# Fitting a nanobody to a bacterial DUF2958 domain-containing protein

The site on this DUF2958 domain-containing protein mixes aromatic and aliphatic side chains with acidic groups and exposed backbone. A nanobody must cover the greasy parts while leaving the polar atoms access to water or a new hydrogen-bond partner. All structures and affinity changes here are computed, and none has been checked by experiment.

Target sequence: MKLLSDEQAEKLPPLYATENIATKDKIVKIKFFTPDSNWTWYAVEYDKNEKIFFGFVNGHYPEWGYFSLEELEQIKGPLGLHIERDIHFKEQPFGQIKELQ

Starting nanobody: EVQLVESGGGLVQPGGSLTLSCAASGFTISNYAFAWYRQAPGKKRELVAGIFSSGSTKYMDSVKGRFTISRDNAKNSVYLQMNSLRAEDTAVYYCATENPFRSDGRDLTGFWILWGQGTLVTVSS

Predicted complex (target, then binder):
């Protein structure tokens, strides 16, 4: 299944577009998660040519950085489940994401 | 050291039973999904059974009704009860979970699986 639709890709700002926006105010547009593990990815920016996001990753370490769409599409958890996009996640400022507080 | 250690394998007659154990050390299992895989000689490793942190389970079709996966968070262990064993169940059995802290976490997409060393189950007359 496709993690990122063309429509969603067009709505993400390009890399560095939010560099002068405070972290708490950056708009997270998309959430990916592992259905059989504990990782989440919160995407803020996306480069269509390199297929690289910038965003927040809650995995081994909660941190901001870059992650690859193509790598996310290949990952399988311990029960063999692929990463999914959270279709119920509504875009919102990073500082307002309750599950991260 | 973070590791998974399987035990309980052995030689058993067809129709017999075995209980496999997977003991986790170096982390607490309560928030982790676990799976049992098996690999027979010349075959690909295959998912046998899985258990989510919620306690929900799944099984491959050929073991449904014969095998039961369970977890005991207090003992930091996961089990596979195998009943009505058949010759085709002969394999090395591995337990697996997400690597909690010892993966190379420098890669933000570097999600990977922690495997045990395996325990051999032989079903033979």
């Amino acid at each position: 299944m496709k993690l990122l639709s063309d429509e969603q890709a067009e709505k993400l700002p390009p890399l560095y577009a939010t560099e002068n926006i405070a972290t708490k105010d950056k708009i997270v547009k998309i959430k990916f998660f592992t259905p059989d593990s504990n990782w989440t990815w919160y995407a803020v920016e996306y480069d269509k040519n390199e297929k690289i996001f910038f965003g927040f990753v809650n995995g081994h370490y909660p941190e901001w950085g870059y992650f690859s769409l193509e790598e996310l599409e290949q990952i399988k958890g311990p029960l063999g489940l692929h990463i999914e996009r959270d279709i119920h996640f509504k875009e919102q400022p990073f500082g307002q994401i309750k599950e991260l507080q | 050291e973070v590791q998974l250690v399987e035990s309980g394998g052995g030689l058993v007659q067809p129709g017999g039973s075995l209980t496999l154990s997977c003991a986790a050390s170096g982390f607490t299992i309560s928030n982790y999904a676990f799976a049992w895989y098996r690999q027979a000689p010349g075959k690909k490793r295959e998912l046998v059974a899985g258990i989510f942190s919620s306690g929900s389970t799944k099984y491959m079709d050929s073991v449904k009704g014969r095998f039961t996966i369970s977890r005991d968070n207090a003992k930091n262990s996961v089990y596979l009860q195998m009943n009505s064993l058949r010759a085709e169940d002969t394999a090395v059995y591995y337990c697996a979970t997400e690597n909690p802290f010892r993966s190379d976490g420098r890669d933000l997409t570097g999600f990977w699986i922690l495997w045990g060393q395996g325990t051999l189950v032989t079903v033979s007359s």

Numbering is sequential along each chain, with no antibody scheme. Every edit is in the binder, and each variant is compared with the running best, initially the starting nanobody.

## CDR2 and the CDR3 loop

Q: What does G50L/T97V do in CDR2 and at the base of CDR3?

A: Predicted affinity is far lower, and the pair is dropped. Binder Gly50 and Thr97 only graze target Leu79 and Pro78, respectively. The variant cannot be placed reliably on the target. Leucine may crowd a spot that had no side chain, but this pair cannot separate the two effects.

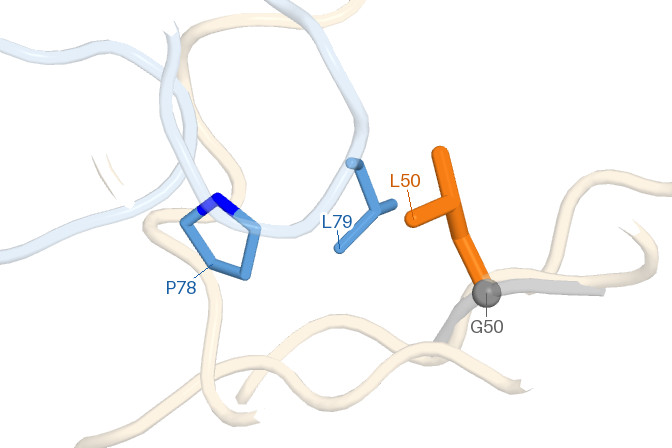
G50L is laid onto the earlier pose near target Pro78 and Leu79, with the old residue gray, the new one orange and target residues blue. These views use one predicted model apiece and draw its polar contacts as dashes; some don't hold up in repeat predictions, and the text doesn't count them.

Q: What follows from K58M in CDR2?

A: Predicted affinity is about the same, so lysine stays. Both side chains rest against target Leu79, suggesting that this contact uses lysine's hydrocarbon stem and has little need of its charge.

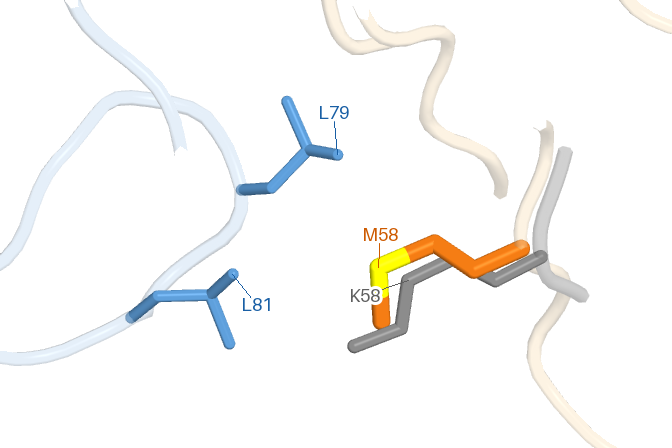
K58M is shown with target Leu79 and Leu81.

Q: How does CDR3 respond to L108Q?

A: There is little change in predicted affinity, and the edit is not kept. Binder Leu108 lies against target Val57, Glu63 and Gly65 and makes a backbone hydrogen bond to Trp41. The more polar glutamine holds no lasting contact, so the contacts do not explain the tolerance.

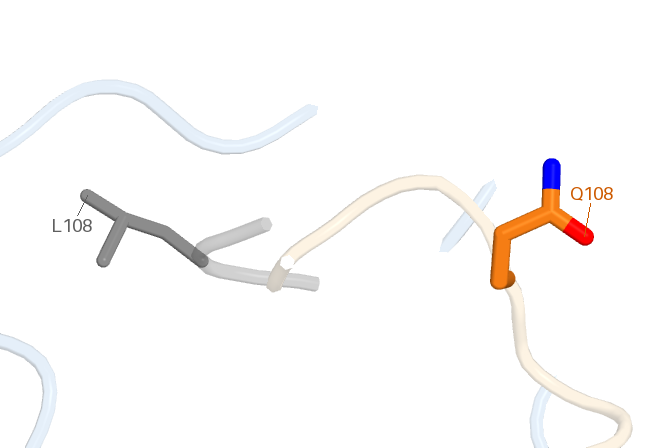
L108Q is shown with the old binder laid onto the new pose and no target residue near enough to draw.

Q: What if F52Y/F101Y adds hydroxyls to rings in CDR2 and CDR3?

A: Predicted affinity holds roughly level, and the running best stands. Binder residue 52 keeps target Asp36 and Leu79 but leaves Leu81, while either ring at 101 just brushes target His60. Binder Glu98 also stops packing against target Ser37.

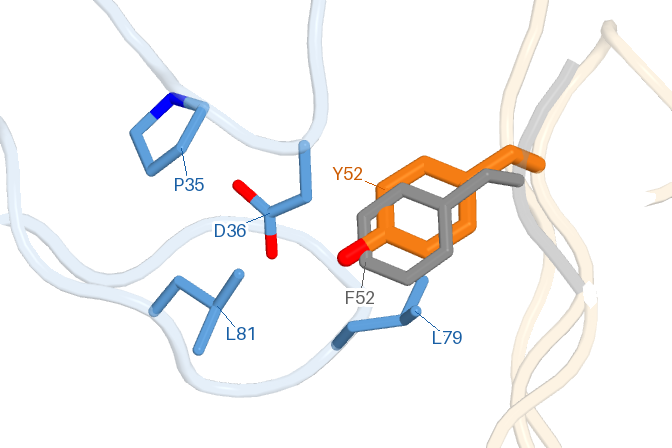
F52Y is shown with target Pro35, Asp36, Leu79 and Leu81.

Q: What comes of T109S, which removes a methyl group in CDR3?

A: The variant is about equal in predicted affinity and is set aside. Binder Thr109 touches target Phe67, Glu71 and Leu72 and hydrogen-bonds to Glu71. Serine still touches Glu71 but bonds to the backbone of target Ser68, and binder Arg102 meets target His60. These gains may offset the lost packing.

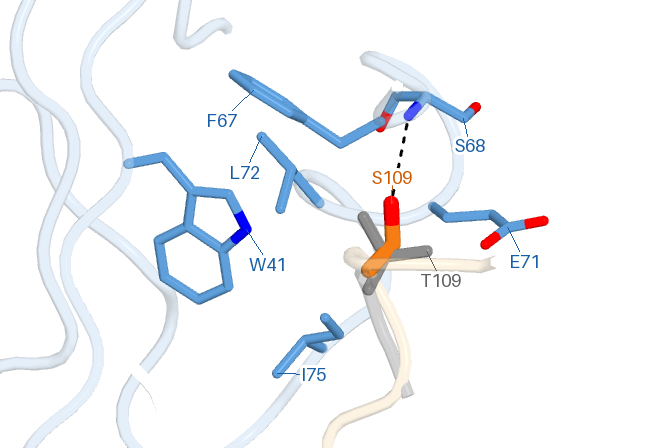
T109S is shown with target Phe67, Ser68, Glu71 and Leu72.

Q: What does G50V do alone in CDR2?

A: It gives far lower predicted affinity, so glycine stays. The light contact with target Leu79 gives way to an uncertain binding pose. Valine's branched side chain may not fit, or the backbone may need glycine's flexibility.

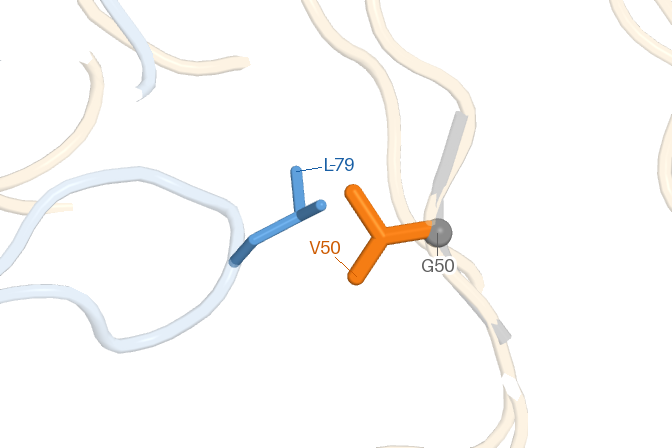
G50V is laid onto the earlier pose beside target Leu79.

Q: How does P100Q/S103D fare in CDR3?

A: Predicted affinity is much lower, and neither edit is kept. Binder Pro100 makes a backbone hydrogen bond to target His60, Ser103 has no regular partner, and the variant has no dependable pose. Losing proline's rigidity or adding charge near an acidic surface could each contribute.

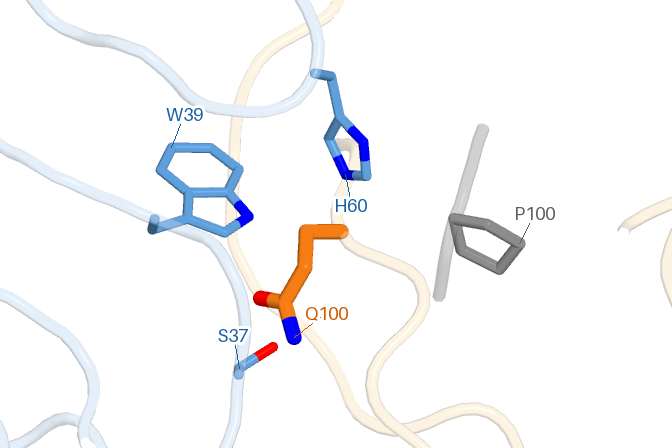
P100Q is laid onto the earlier pose near target Ser37, Trp39 and His60.

Q: And N99D, the neighboring CDR3 position?

A: This variant is discarded for far lower predicted affinity. Binder Asn99 makes a backbone hydrogen bond to target His60, whereas the aspartate variant finds no convincing placement. The shapes are similar, so the likely cost is the negative charge or the loss of the neutral amide.

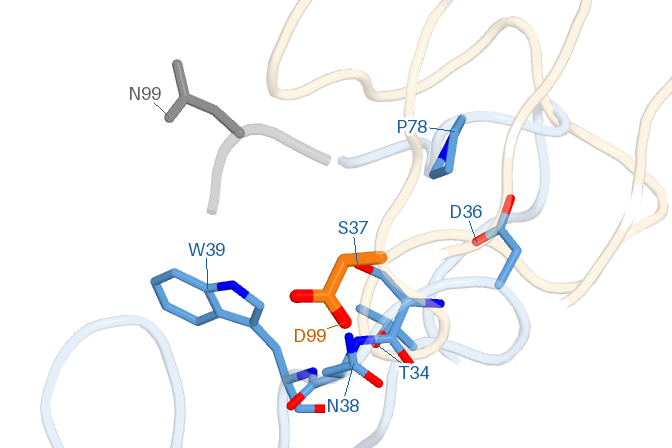
N99D is laid onto the earlier pose near target Asp36, Ser37, Asn38 and Trp39.

Q: What happens with K58M/S103Q, spanning CDR2 and CDR3?

A: Predicted affinity hardly moves, and the pair is not adopted. Binder Met58 retains target Leu79, while Gln103 reaches target Tyr61, touching it and bonding to its backbone. In a possible trade, binder Leu108 loses its bond to target Trp41, and binder Thr109 leaves target Phe67 and Leu72.

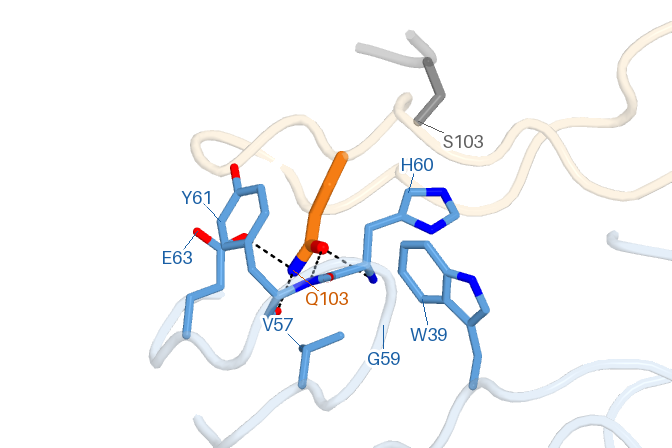
S103Q is shown near target His60, Tyr61 and Glu63, with the old binder laid onto the new pose.

Q: What about G50V/F101S in the same loops?

A: Far lower predicted affinity rules it out. The original residues only skim target Leu79 and His60, respectively, and the variant's pose is unresolved. G50V alone behaves similarly, so little can be inferred about serine at 101.

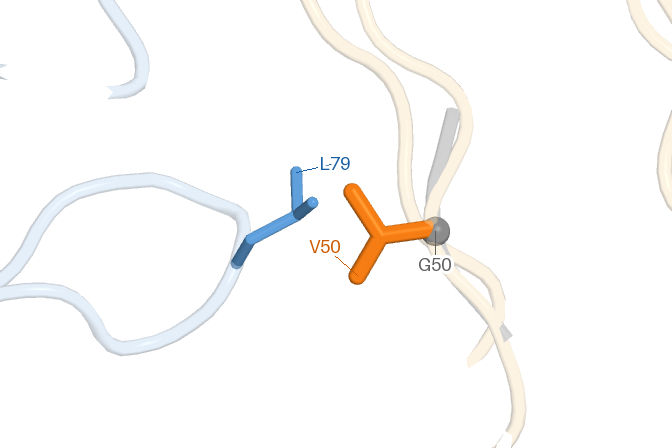
G50V from this pair is laid onto the earlier pose beside target Leu79.

## CDR3 and the target's strands

Q: What does T109I do in CDR3?

A: Predicted affinity is far higher, and this variant becomes the running best. Where threonine meets target Phe67, Glu71 and Leu72, isoleucine settles against target Trp39, Val57, Glu63 and Gly65, with a backbone-to-backbone hydrogen bond to Tyr66. Binder Leu108 shifts onto target Ile52, and binder Asp107 no longer sits near the like-charged target Glu71. Binder Phe52 and Glu98 give up packing on target Leu81 and Ser37, respectively.

Serine and threonine both offer a hydroxyl and fare alike. A larger, nonpolar side chain appears to favor a different seating of the loop, burying hydrocarbon on the strands and easing charge repulsion.

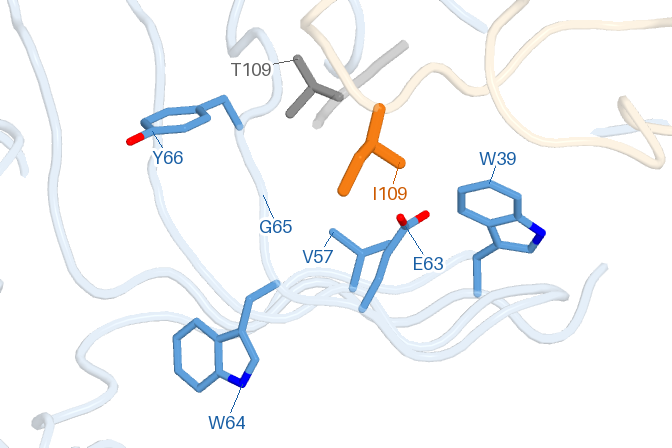
T109I is shown with target Trp39, Val57, Glu63, Gly65 and Tyr66, with the old binder laid onto the new pose.

Q: With Ile109 in place, what does L108S do?

A: It makes predicted affinity much lower, so leucine remains. Binder Leu108 now covers target Ile52 and Tyr66, while serine scarcely reaches Tyr66. Binder Ile109 loses its backbone bond to that tyrosine, and new contacts from binder Pro100 to target His60 and binder Phe111 to target Ser37 do not compensate. Glutamine is tolerated in the starting design, so leucine's bulk may matter mainly in the reseated loop.

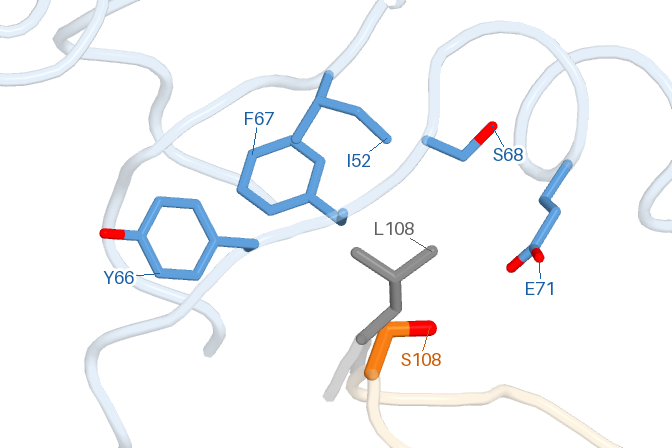
L108S is shown with target Ile52, Tyr66 and Phe67.

## The CDRs across the target's loops and strands

Q: What does F52Y do on its own in CDR2?

A: Predicted affinity is higher, and the edit joins T109I in the running best. Both rings lie against target Asp36 and Leu79, so the contacts leave the gain unexplained. The earlier, neutral variant also carries F101Y and lacks Ile109, and either difference could matter.

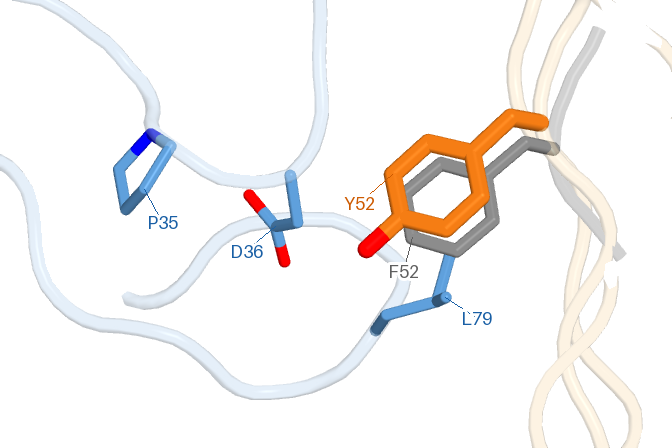
F52Y is shown with target Pro35, Asp36 and Leu79.

Q: What is the effect of P100E in CDR3?

A: The result is far lower predicted affinity, and proline stays. Binder Pro100 here makes a backbone hydrogen bond to target Tyr61. Glutamate instead leans on target Trp39 and Tyr61, bringing its charge close to Glu63. Binder Tyr37 loses its bond to the target Gly80 backbone and binder Glu98 its bond to target Trp39, though binder Arg106 gains a salt bridge with target Glu50. Repulsion and a looser loop are both plausible causes.

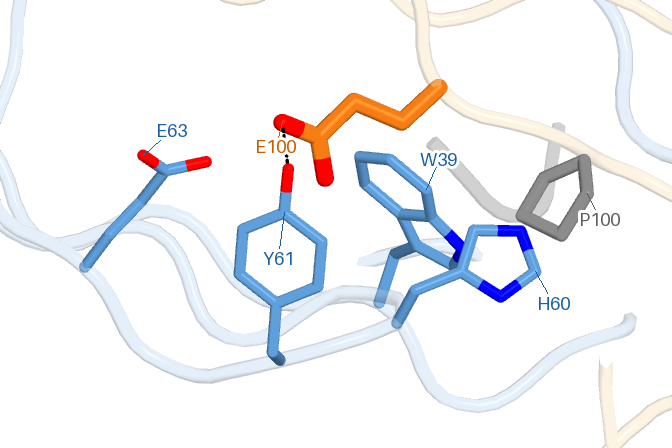
P100E is shown with target Trp39, His60, Tyr61 and Glu63, with the old binder laid onto the new pose.

Q: How does Y32N/N99V fare across CDR1 and CDR3?

A: Higher predicted affinity carries both edits into the running best. Binder Asn32 hydrogen-bonds to target His60, where tyrosine simply packed. Binder Val99 grazes His60, whereas asparagine rested on target Trp39. Binder Ala35 and Pro100 gain packing on target Leu79 and His60, respectively, and binder Ser53 bonds to target Asn38. Binder Glu98 loses its bond to Trp39 and its packing on His60. Neither edit can take sole credit, but valine's acceptance suggests that aspartate's problem at 99 is its charge.

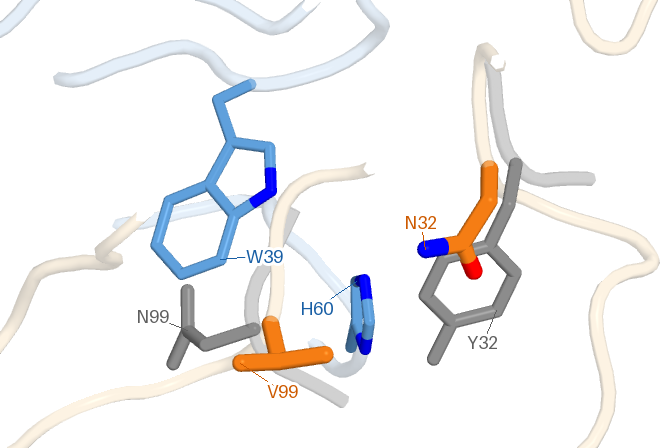
Y32N/N99V is shown with target Trp39 and His60.

Q: What does E98Q/G110I do in CDR3?

A: Predicted affinity ends up far lower, and the pair is dropped. Binder Glu98 hydrogen-bonds to target Ser37, contacts Trp39 and Pro78, and makes a backbone bond to His60. Binder Gly110 lightly touches target Trp39. No trustworthy pose emerges for the variant, and either the lost charge or the new bulk beside Ile109 could be responsible.

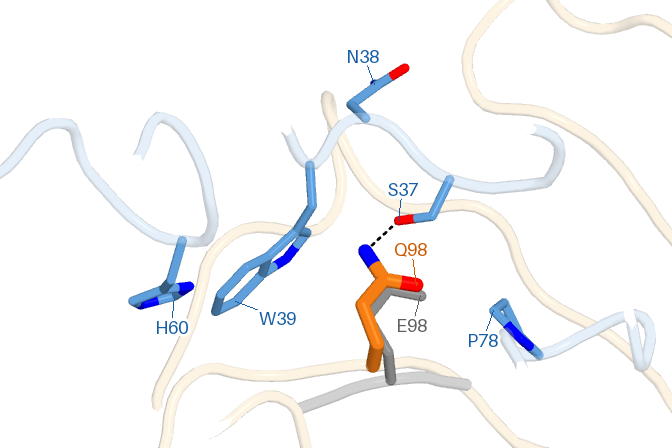
E98Q is shown with target Ser37, Trp39, His60 and Pro78.

Q: What follows from Y52I/L108V in CDR2 and CDR3?

A: Predicted affinity is lower, leaving the running best in place. Binder Ile52 keeps target Asp36 but loses Leu79, and binder Val108 exchanges target Ile52 and Tyr66 for Phe67. Binder Ala33 gains target Pro78, while binder Ser53 loses its bond to target Asn38. Both replacements are hydrophobic but shorter, so reach and shape may matter at either position.

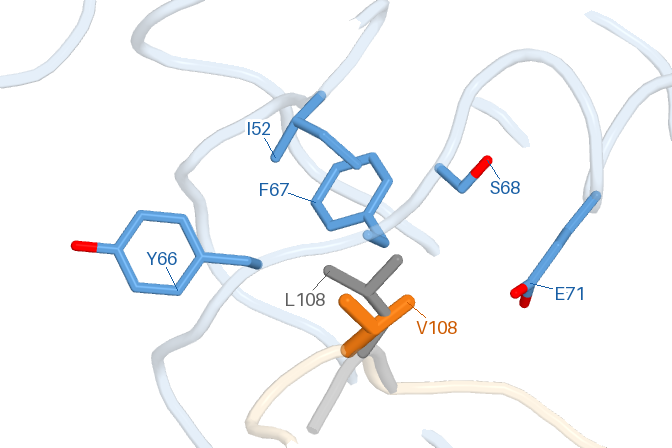
L108V is shown with target Ile52, Tyr66 and Phe67.

Q: What does G50D do in CDR2?

A: Aspartate gives far lower predicted affinity and is not kept. Glycine's glancing contact with target Leu79 is replaced by a complex too uncertain to interpret. Charged and nonpolar replacements share this outcome, which points to limited space or backbone geometry.

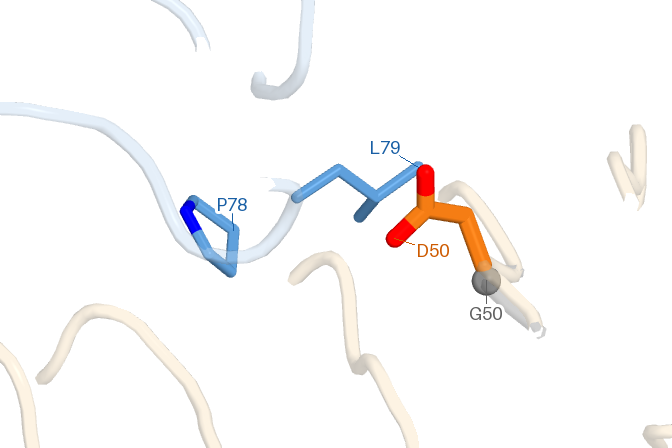
G50D is laid onto the earlier pose near target Pro78 and Leu79.

## The whole interface

The overall best design carries Y32N/F52Y/N99V/T109I. Its predicted affinity is far higher than that of the start, and its interface is modeled with confidence.

Final nanobody: EVQLVESGGGLVQPGGSLTLSCAASGFTISNNAFAWYRQAPGKKRELVAGIYSSGSTKYMDSVKGRFTISRDNAKNSVYLQMNSLRAEDTAVYYCATEVPFRSDGRDLIGFWILWGQGTLVTVSS

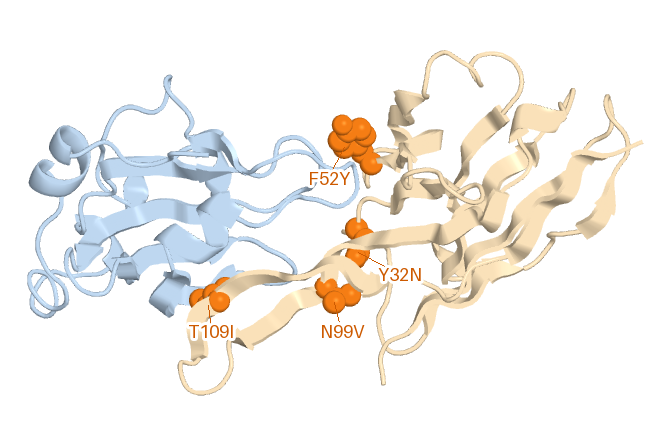
The final complex shows the target in pale blue and the binder in pale orange, with side chains that differ from the start as orange spheres.

The predictions favor a hydrophobic CDR3 stretch laid across the target's strands. Binder Leu108 covers target Ile52 and Tyr66, and binder Ile109 sits on target Val57, Glu63 and Gly65 while pairing with the Tyr66 backbone. Binder Phe111, never edited, nestles among target residues including Trp39, Trp41 and Ile75. In CDR2, tyrosine is favored at 52, spanning target Asp36 and Leu79.

Polar contacts surround this core. Binder Asn32, Ser53 and Glu98 bond to target His60, Asn38 and Ser37, respectively. Binder Arg102 and Arg106 form salt bridges with target Glu63 and Glu50, though no variant tests their contribution.

The predictions also favor keeping binder Gly50 and Pro100, an uncharged residue at 99, and Glu98 together with Gly110. They disfavor added bulk at 50, acidic side chains at 99 or 100, and a small polar residue at 108 once Ile109 is present.